# Fitting a nanobody to a helical face of ribosomal protein eL30

The site on eL30, a protein of the eukaryotic large ribosomal subunit, poses a problem of mixed chemistry. Its largely helical surface sets tyrosines, leucines and a methionine beside glutamates, a serine and a lysine. A binder has to cover the greasy groups while leaving the polar ones with either water or a new partner.

Target sequence: MVATKKTKKSLESINSRLQLVMKSGKYVLGYKQTLKMIRHGKVKLVILANNCPALRKSEVEYYAMLAKTGVHHYSGNNIELGTACGKYYRVCTLAIIDPGDSDIIRNMPEQTGEK

Starting nanobody: QVQLQESGGGLVQAGGSLRLSCAASGSISDNIIVGWYRQAPGKQRELVAVILGSKTGYADSVKGRFTISRDNAKNTVYLQMDSLRPEDTAVYYCNALDTGSSEYFYWGQGTQVTVSS

This is the structural model for those sequences.
Amino acid sequence: MVATKKTKKSLESINSRLQLVMKSGKYVLGYKQTLKMIRHGKVKLVILANNCPALRKSEVEYYAMLAKTGVHHYSGNNIELGTACGKYYRVCTLAIIDPGDSDIIRNMPEQTGEK
Amino acid sequence: QVQLQESGGGLVQAGGSLRLSCAASGSISDNIIVGWYRQAPGKQRELVAVILGSKTGYADSVKGRFTISRDNAKNTVYLQMDSLRPEDTAVYYCNALDTGSSEYFYWGQGTQVTVSS
């Protein structure tokens, strides 16, 4: 019953849902693959790291909005998002094609409005 | 290179309407995406509407209330905002991206929209 368990559970809610996508769903990683899938209308949700370069971020946001695809701005950087995806490299952009067993699409990730 | 200038903001009562304009100094081609963003104090700038050619898209928070359109003869993109709410209060910016060259977009000074309850 330590405070870190409560805080960790609250801060990790999207990471847990992402891990289920990685285990049971379909996804693509990276800017180019994400744009390709958005244009084909196959993407259910896009996740952007908080340090995604501004031009790439804007381009992804524009195409996602045109395709009526949701965008989540992940609170962590591209290292943290890569780790959440189970990768040993940085991930700036992630597209979820099929959430599998995860409820990440149906239950919008909690917004961490903390500053 | 296209330069953009926003106008049409103001003070309006909740439930009211405003039309914002984004005037371009040059020709807006089918390869130019134009988006409207807004930024409230202490919040991140968010994209609310986008137009590319005849295709449009909206954020869920404004869908059904905001309409983006363009007038090619005037090189102007409009954002018609209806059923305004206090949470729509923000500085509104237009921005453009050339999809053909993947270059460059501009942020203007913006236009203030204030919705009072």
């Amino acid at each position: 019953m330590v405070a870190t368990k409560k805080t960790k559970k609250s801060l990790e809610s999207i990471n847990s849902r992402l891990q289920l996508v990685m285990k049971s769903g379909k996804y693509v990683l990276g800017y180019k693959q994400t744009l390709k899938m958005i244009r084909h209308g196959k993407v259910k949700l896009v996740i952007l790291a908080n340090n995604c370069p501004a031009l790439r971020k804007s381009e992804v946001e524009y195409y996602a909005m045109l395709a009526k695809t949701g965008v989540h701005h992940y609170s962590g950087n591209n290292i943290e998002l890569g780790t959440a995806c189970g990768k040993y490299y940085r991930v700036c952009t992630l597209a979820i094609i099929d959430p599998g067993d995860s409820d990440i699409i149906r239950n919008m990730p909690e917004q961490t409005g903390e500053k | 290179q296209v330069q953009l200038q926003e106008s049409g903001g103001g003070l309006v009562q909740a439930g009211g309407s405003l039309r914002l304009s984004c005037a371009a100094s040059g020709s807006i081609s089918d390869n130019i995406i134009v988006g409207w963003y807004r930024q409230a104090p202490g919040k991140q700038r968010e994209l609310v509407a986008v137009i590319l050619g005849s295709k449009t898209g909206y954020a869920d928070s404004v869908k059904g209330r905001f309409t983006i359109s363009r007038d090619n003869a005037k090189n102007t993109v409009y954002l018609q905002m209806d059923s305004l709410r206090p949470e729509d209060t923000a500085v509104y910016y237009c921005n453009a991206l050339d999809t053909g060259s993947s270059e460059y977009f501009y942020w203007g000074q913006g236009t203030q929209v204030t919705v009072s309850s």

Every structure and effect on binding here comes from a prediction model, so each is at best an educated guess and none has been measured. Numbering runs sequentially along each chain and follows no antibody scheme.

At the start, the binder's I33, Y37, L47, V50, N95 and L97 surround target Y62. Binder L47, V50 and L52 together cover target M65 and L66, while binder F105 rests against target L55 and S58. Each step mutates the parent sequence, meaning the best design so far, and is compared with it.

## Step 1: N31S, I32T, V34F, G100S

With N31S, I32T and V34F in CDR1 and G100S in CDR3, predicted binding is essentially unchanged. None of these positions holds a consistent contact with the target before or after, which probably explains the indifference, although the nanobody does shift on the site. The mutations are not kept.

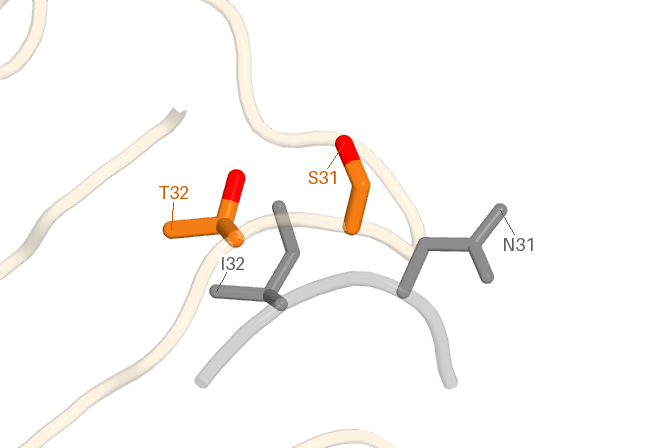
N31S and I32T, with old side chains in gray and new ones in orange; target residues, blue in close-ups, are too distant to appear here. Only one of the repeated predictions is pictured each time, with dashes for its possible hydrogen bonds; a bond that most other predictions lack is treated as absent in the text.

## Step 2: G57F

G57F, in CDR2, is predicted to impair binding severely. The glycine only grazes target M65 and L66, and with phenylalanine there the nanobody can no longer be placed reliably. The ring may lack room, or the loop may need a backbone conformation that glycine adopts most easily. Glycine stays.

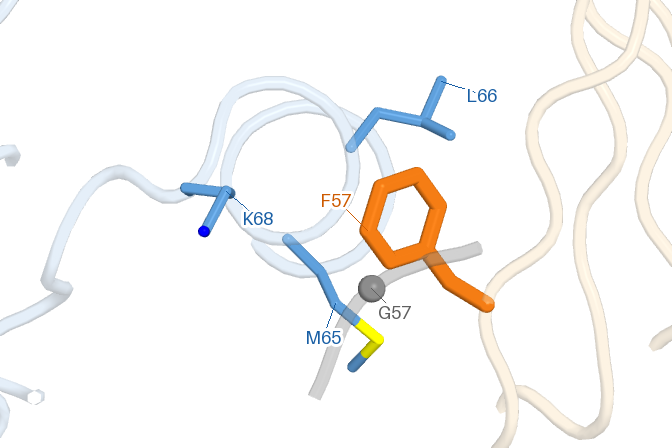
G57F with target M65, L66 and K68.

## Step 3: G57I

G57I also reduces predicted binding sharply and is discarded. The light contact with target M65 and L66 again gives way to an uncertain complex. Since an aromatic and a branched aliphatic side chain fare alike despite the hydrophobic neighbors, glycine's smallness or flexibility seems to be what counts.

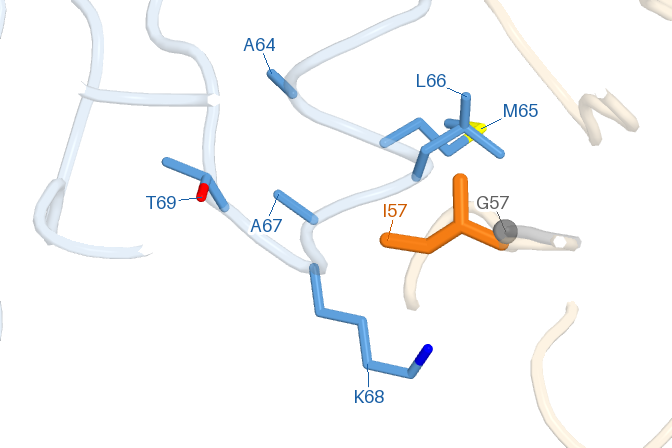
G57I, laid onto the parent's pose, with the target stretch from A64 to T69.

## Step 4: E103R

E103R, in CDR3, is predicted to boost binding. Neither side chain makes a persistent contact with the target in this comparison, so the contacts do not explain the gain. One possibility is longer-range electrostatics, since a positive charge replaces a negative one on a binder facing target E59 and E61. R103 enters the parent sequence.

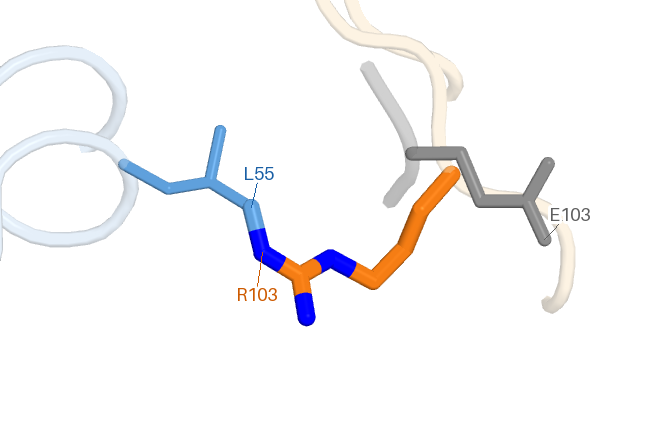
E103R with target L55.

## Step 5: Y58Q

Y58Q, in CDR2, leaves predicted binding about where it was. Tyrosine and glutamine both just brush target M65, suggesting that the aromatic ring buries too little surface to be missed. The parent sequence retains Y58.

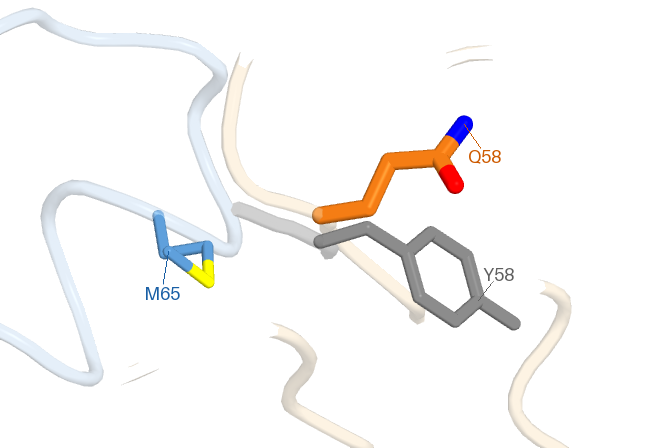
Y58Q with target M65.

## Step 6: K55R

After K55R, in CDR2, predicted binding is effectively unchanged. Lysine hardly reaches target L66, whereas arginine lies against it and hydrogen bonds to its backbone. The added contact may only repay the cost of ordering and partly dehydrating a long, charged side chain. The parent sequence stays as it is.

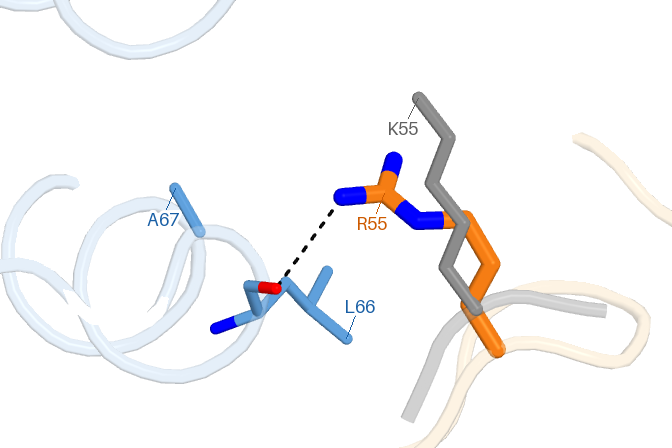
K55R with target L66 and A67.

## Step 7: G35F

G35F, in CDR1, is predicted to diminish binding greatly. The glycine makes glancing contact with target Y62, and the mutant has no dependable docking arrangement. Binder side chains already crowd around that tyrosine, so another ring probably competes for the space it occupies. The mutation is dropped.

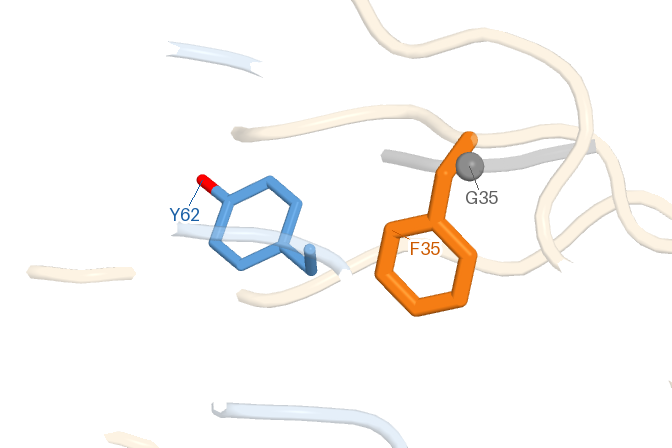
G35F with target Y62.

## Step 8: F105Q

Predicted binding is improved by F105Q, in CDR3. In the current parent, the phenylalanine no longer holds the contacts it had at the start. Glutamine sits against target L55 and hydrogen bonds to target S58 and the backbone of target A54, while binder R103 gains a hydrogen bond to target Y31. An amide, able to donate and accept hydrogen bonds, appears to suit this partly polar patch better than a plain ring. Q105 is carried forward.

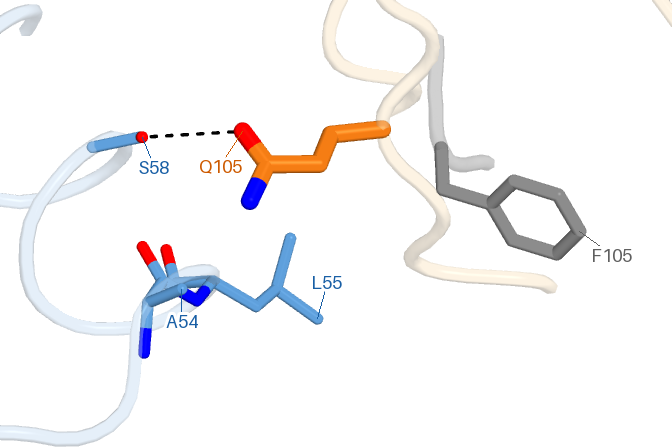
F105Q with target A54, L55 and S58.

## Step 9: I33R, K55R, Y58F, N95S

Together, I33R, K55R, Y58F and N95S are predicted to improve binding. In CDR1, R33 keeps the isoleucine's contact with target Y62 and exchanges packing against target Y63 for a hydrogen bond. In CDR2, R55 settles against target L66, while F58 still only skims target M65. In CDR3, S95 gives up the asparagine's hydrogen bonding and packing with target Y62.

The surroundings adjust too. Binder Y37 and L47 stop packing against target Y62, and Y37 loses a hydrogen bond to target E61. Backbone hydrogen bonds appear between binder I51 and target Y62, and between binder T56 and target K68. The gain may come from this reseating of the interface, but no single mutation can take the credit. All four join the parent sequence.

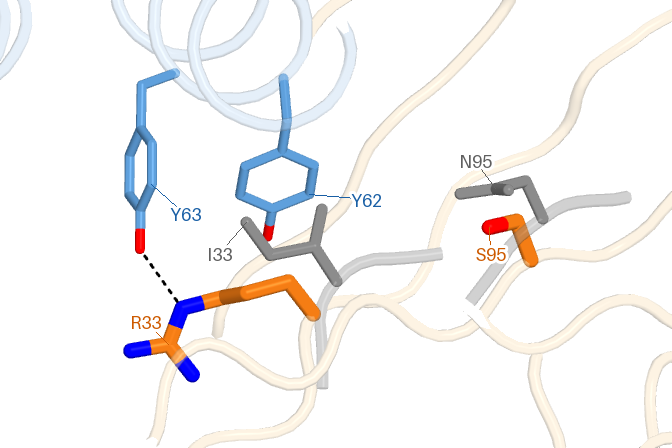
I33R and N95S with target Y62 and Y63.

## Step 10: V34A, V50K, R55W, R103S

Combining V34A, V50K, R55W and R103S reduces predicted binding drastically. In the parent, V50 nestles among target Y62, M65 and L66, R55 leans on that same leucine, and V34 is peripheral. Binder R103 by now forms a salt bridge with target E59 as well as its bond to target Y31. The variant yields no trustworthy complex and is rejected. Burying a lysine's charge at position 50 is a plausible cause, though the other mutations may contribute.

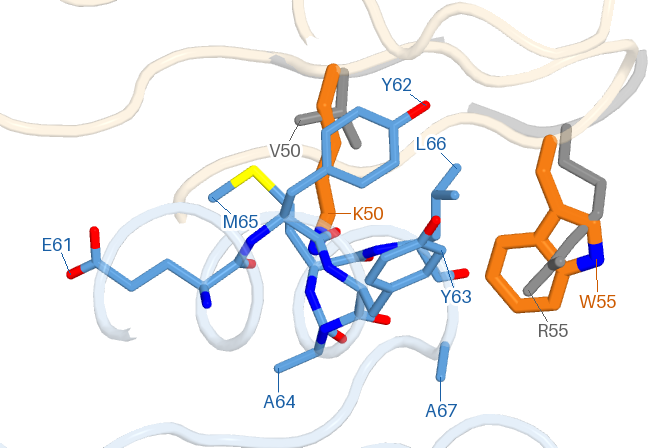
V50K and R55W, laid onto the parent's pose, with target residues E61 through A67.

## Step 11: R33V, T56Y, L97H, R103V

R33V, T56Y, L97H and R103V are jointly predicted to impair binding heavily. Binder V33 loses the hydrogen bond to target Y63, and binder V103 loses the links to target Y31 and E59. Binder H97 contacts target Y62 where leucine covered target S58 and E59, while binder Y56 preserves the backbone bond to target K68.

Target Y62 regains contacts with binder Y37, L47 and position 95 but loses its bond to binder I51. The lost polar interactions seem to outweigh what is recovered, and the set is not kept.

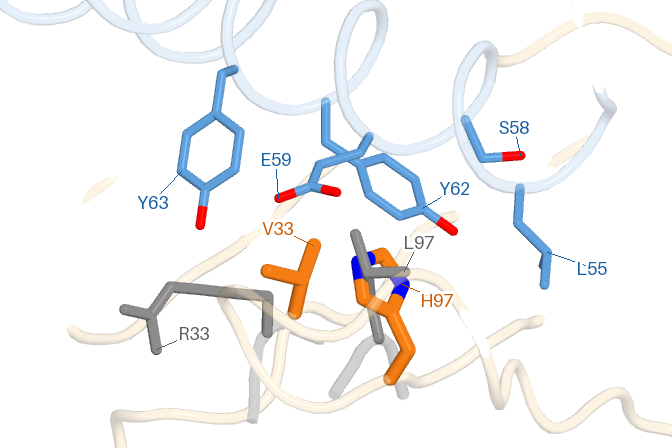
L97H and R33V with target L55, S58, E59, Y62 and Y63.

## Step 12: R33I, V50L, T56W, T99E

With R33I, V50L, T56W and T99E, predicted binding is strongly reduced. Binder I33 trades the hydrogen bond to target Y63 for packing, and binder L50 keeps the valine's partners. Binder W56 loses the backbone bond to target K68, and target Y62 switches its hydrogen bond from binder I51 to Y37. Binder E99 bonds to target Y63 but brings its negative charge close to target E59. That repulsion and the lost backbone bonds could each be costly. The parent sequence stands.

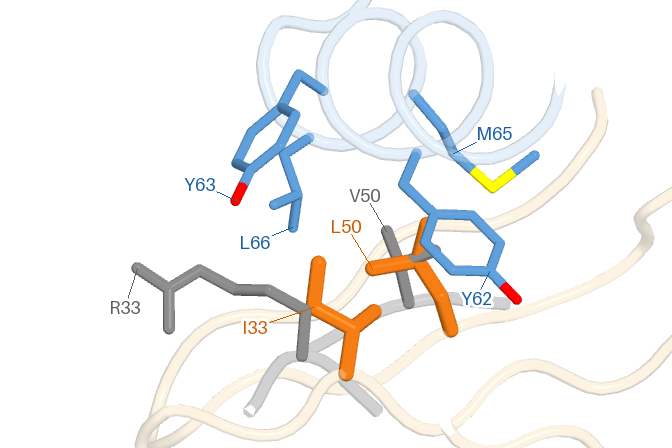
V50L and R33I with target Y62, Y63, M65 and L66.

## Step 13: V34S, F58M, A59V, R103Y

The set V34S, F58M, A59V and R103Y makes little difference to predicted binding. The first three positions remain at the margin of the interface. Binder Y103 gives up the salt bridge but hydrogen bonds to target Y31, E59 and the R56 backbone, and lies against target L55. Binder L97 loses its contact with target S58. A neutral hydrogen bonding group can apparently stand in for arginine, at least in this company. None of these mutations is adopted.

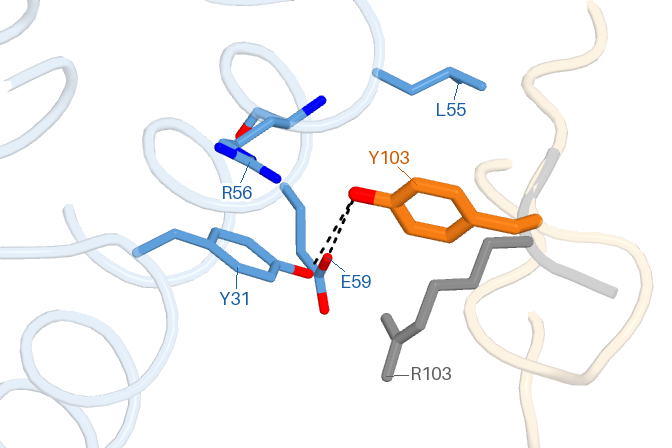
R103Y with target Y31, L55, R56 and E59.

## Step 14: L97F

L97F, in CDR3, is predicted to diminish binding. Phenylalanine keeps the leucine's contacts with target S58 and E59 and also reaches target Y62, so lost contact is not the explanation. The larger, stiffer ring may disturb how that tyrosine sits. Leucine is retained.

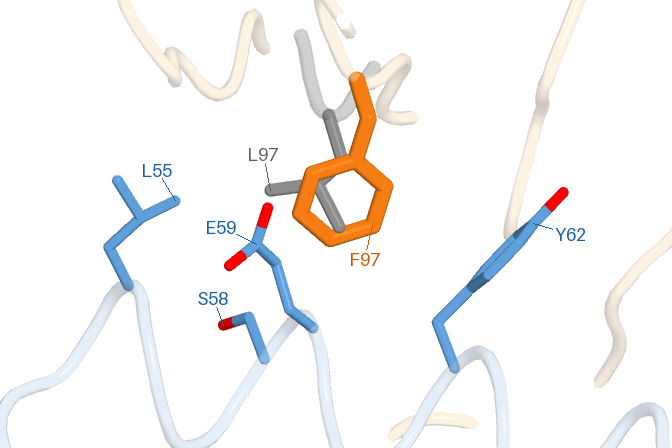
L97F with target L55, S58, E59 and Y62.

## Step 15: R33W, T56L, A59M, Q105Y

R33W, T56L, A59M and Q105Y together reduce predicted binding by a wide margin. Binder W33 spreads over target Y62, Y63 and L66. Binder Y105 covers target A54, L55 and S58 while keeping the hydrogen bond to the serine. Binder Y37 gains contacts too, and M59 stays marginal.

However, the hydrogen bonds from binder positions 33, 51 and 56 to target Y63, Y62 and K68, respectively, all disappear. Extra packing seems a poor substitute for them, and the variant is set aside.

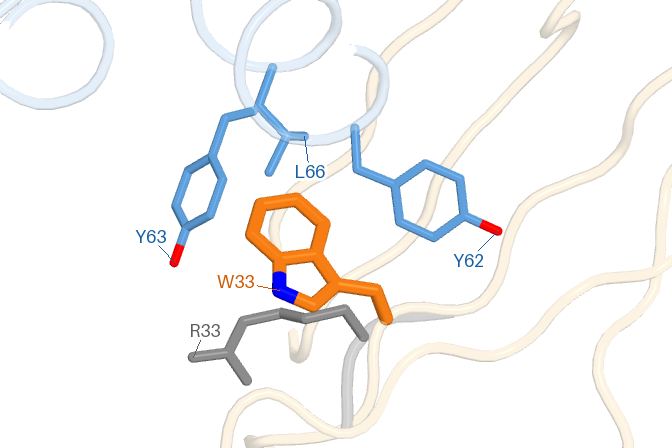
R33W with target Y62, Y63 and L66.

## Step 16: V50Q, L52I, R55Y, L97I

V50Q, L52I, R55Y and L97I are predicted to impair binding profoundly. In the parent, the first three positions converge on target L66, and L97 covers target S58 and E59. The variant's placement is too uncertain to read new contacts from. A polar amide in the hydrophobic center could be responsible, as could the altered branching of the two leucines. The mutations are discarded.

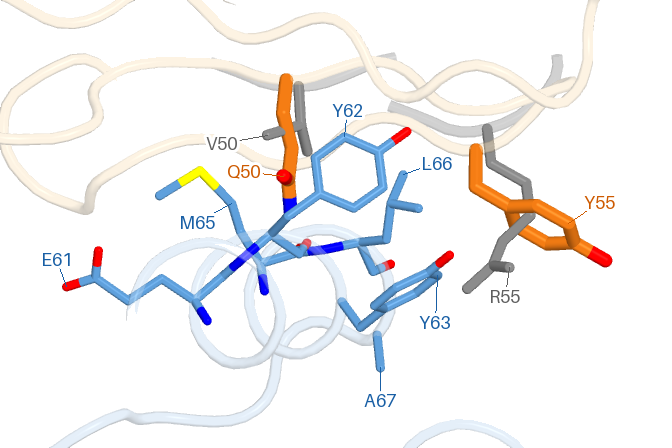
R55Y and V50Q, laid onto the parent's pose, with target residues including Y62, M65 and L66.

## Step 17: V34M

Predicted binding is about the same with V34M, in CDR1. Methionine, like valine, makes only fleeting contact with target Y62, consistent with a side chain that contributes little to the interface. The parent sequence keeps valine.

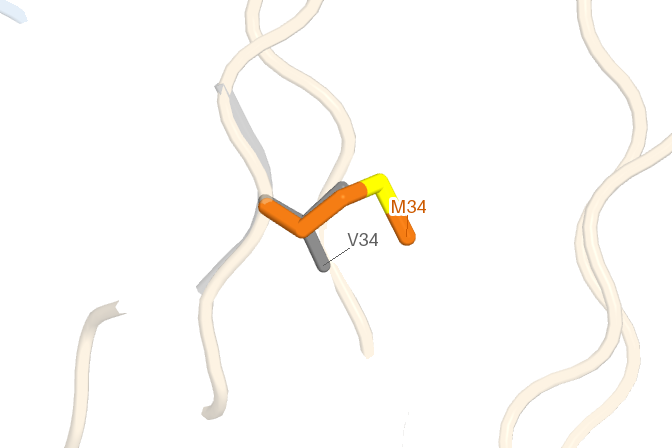
V34M, with no target residue near enough to be drawn.

## Step 18: V34L, V50Y, F58V, Y104I

With V34L, V50Y, F58V and Y104I, predicted binding is greatly reduced, and no convincing complex emerges. In the parent, V34, F58 and Y104 merely graze target Y62, M65 and L55, respectively, whereas V50 is closely packed. An oversized tyrosine at position 50 is therefore the likeliest cause, although it is not tested alone. The set is dropped.

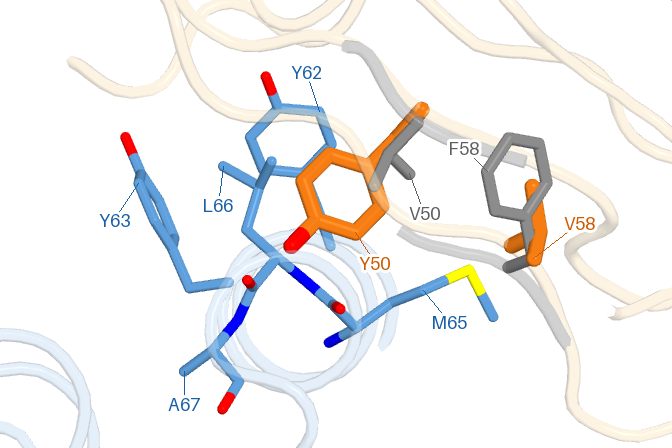
V50Y and F58V, laid onto the parent's pose, with target Y62, Y63, M65, L66 and A67.

## Step 19: S101A

S101A, in CDR3, is predicted to impair binding. Neither residue engages the target consistently, and binder T99 even gains packing against target E59, so the contacts leave the loss unexplained. The serine hydroxyl might help shape the loop. S101 stays.

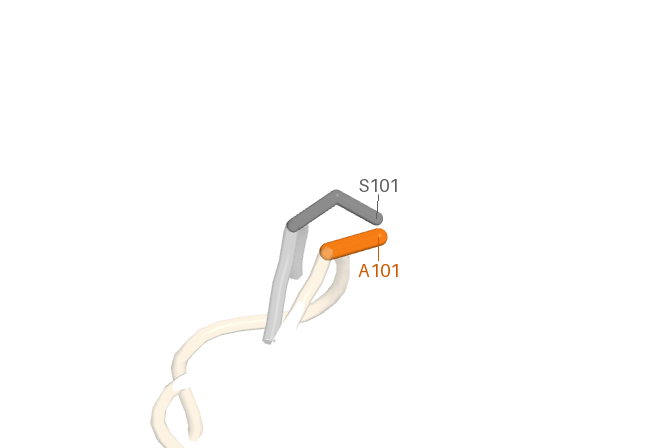
S101A, with no target residue near enough to be drawn.

## The final design

The best design is the one from step 9, carrying I33R, K55R, Y58F, N95S, E103R and F105Q. Its predicted binding is much improved over the start, and its interface is modelled with confidence.

Final nanobody: QVQLQESGGGLVQAGGSLRLSCAASGSISDNIRVGWYRQAPGKQRELVAVILGSRTGFADSVKGRFTISRDNAKNTVYLQMDSLRPEDTAVYYCSALDTGSSRYQYWGQGTQVTVSS

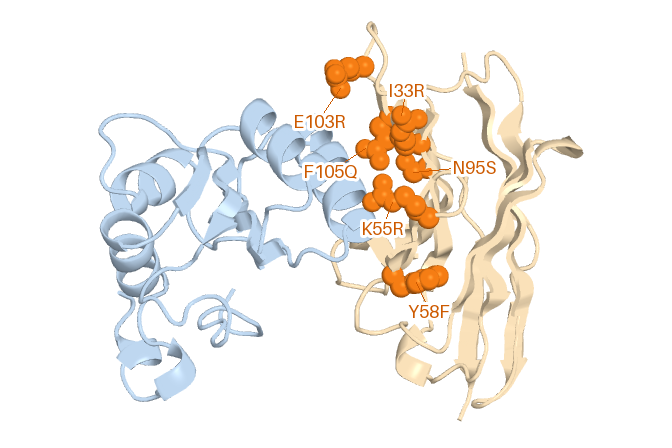
The final complex, with the target in pale blue, the binder in pale orange and side chains that differ from the start as orange spheres.

## What this target wants from a binder

The predictions favor a center of modestly sized aliphatic side chains. Binder L47, V50 and L52 together cover target Y62, M65 and L66, and beside target S58 and E59, leucine does better than phenylalanine at binder position 97.

Around that center, they favor polar side chains with reach: binder R33 to target Y63, binder Q105 to target S58, and binder R103, or perhaps tyrosine there, to target Y31 and E59. Backbone hydrogen bonds from binder I51 and T56 to target Y62 and K68 complete the arrangement. Every variant that replaces R33 and T56 loses the I51 bond and much predicted binding, though their roles are never separated. Binder positions 34 and 58 look tolerant, and lysine and arginine serve about equally at 55.

The predictions argue against bulk in place of binder G35 or G57, and against removing the hydroxyl of binder S101. On the weaker evidence of combined mutations, they also disfavor charged, polar or larger residues at binder position 50, and an acidic group next to target E59. Added contact alone is a poor guide here, since several variants gain it with no improvement in predicted binding.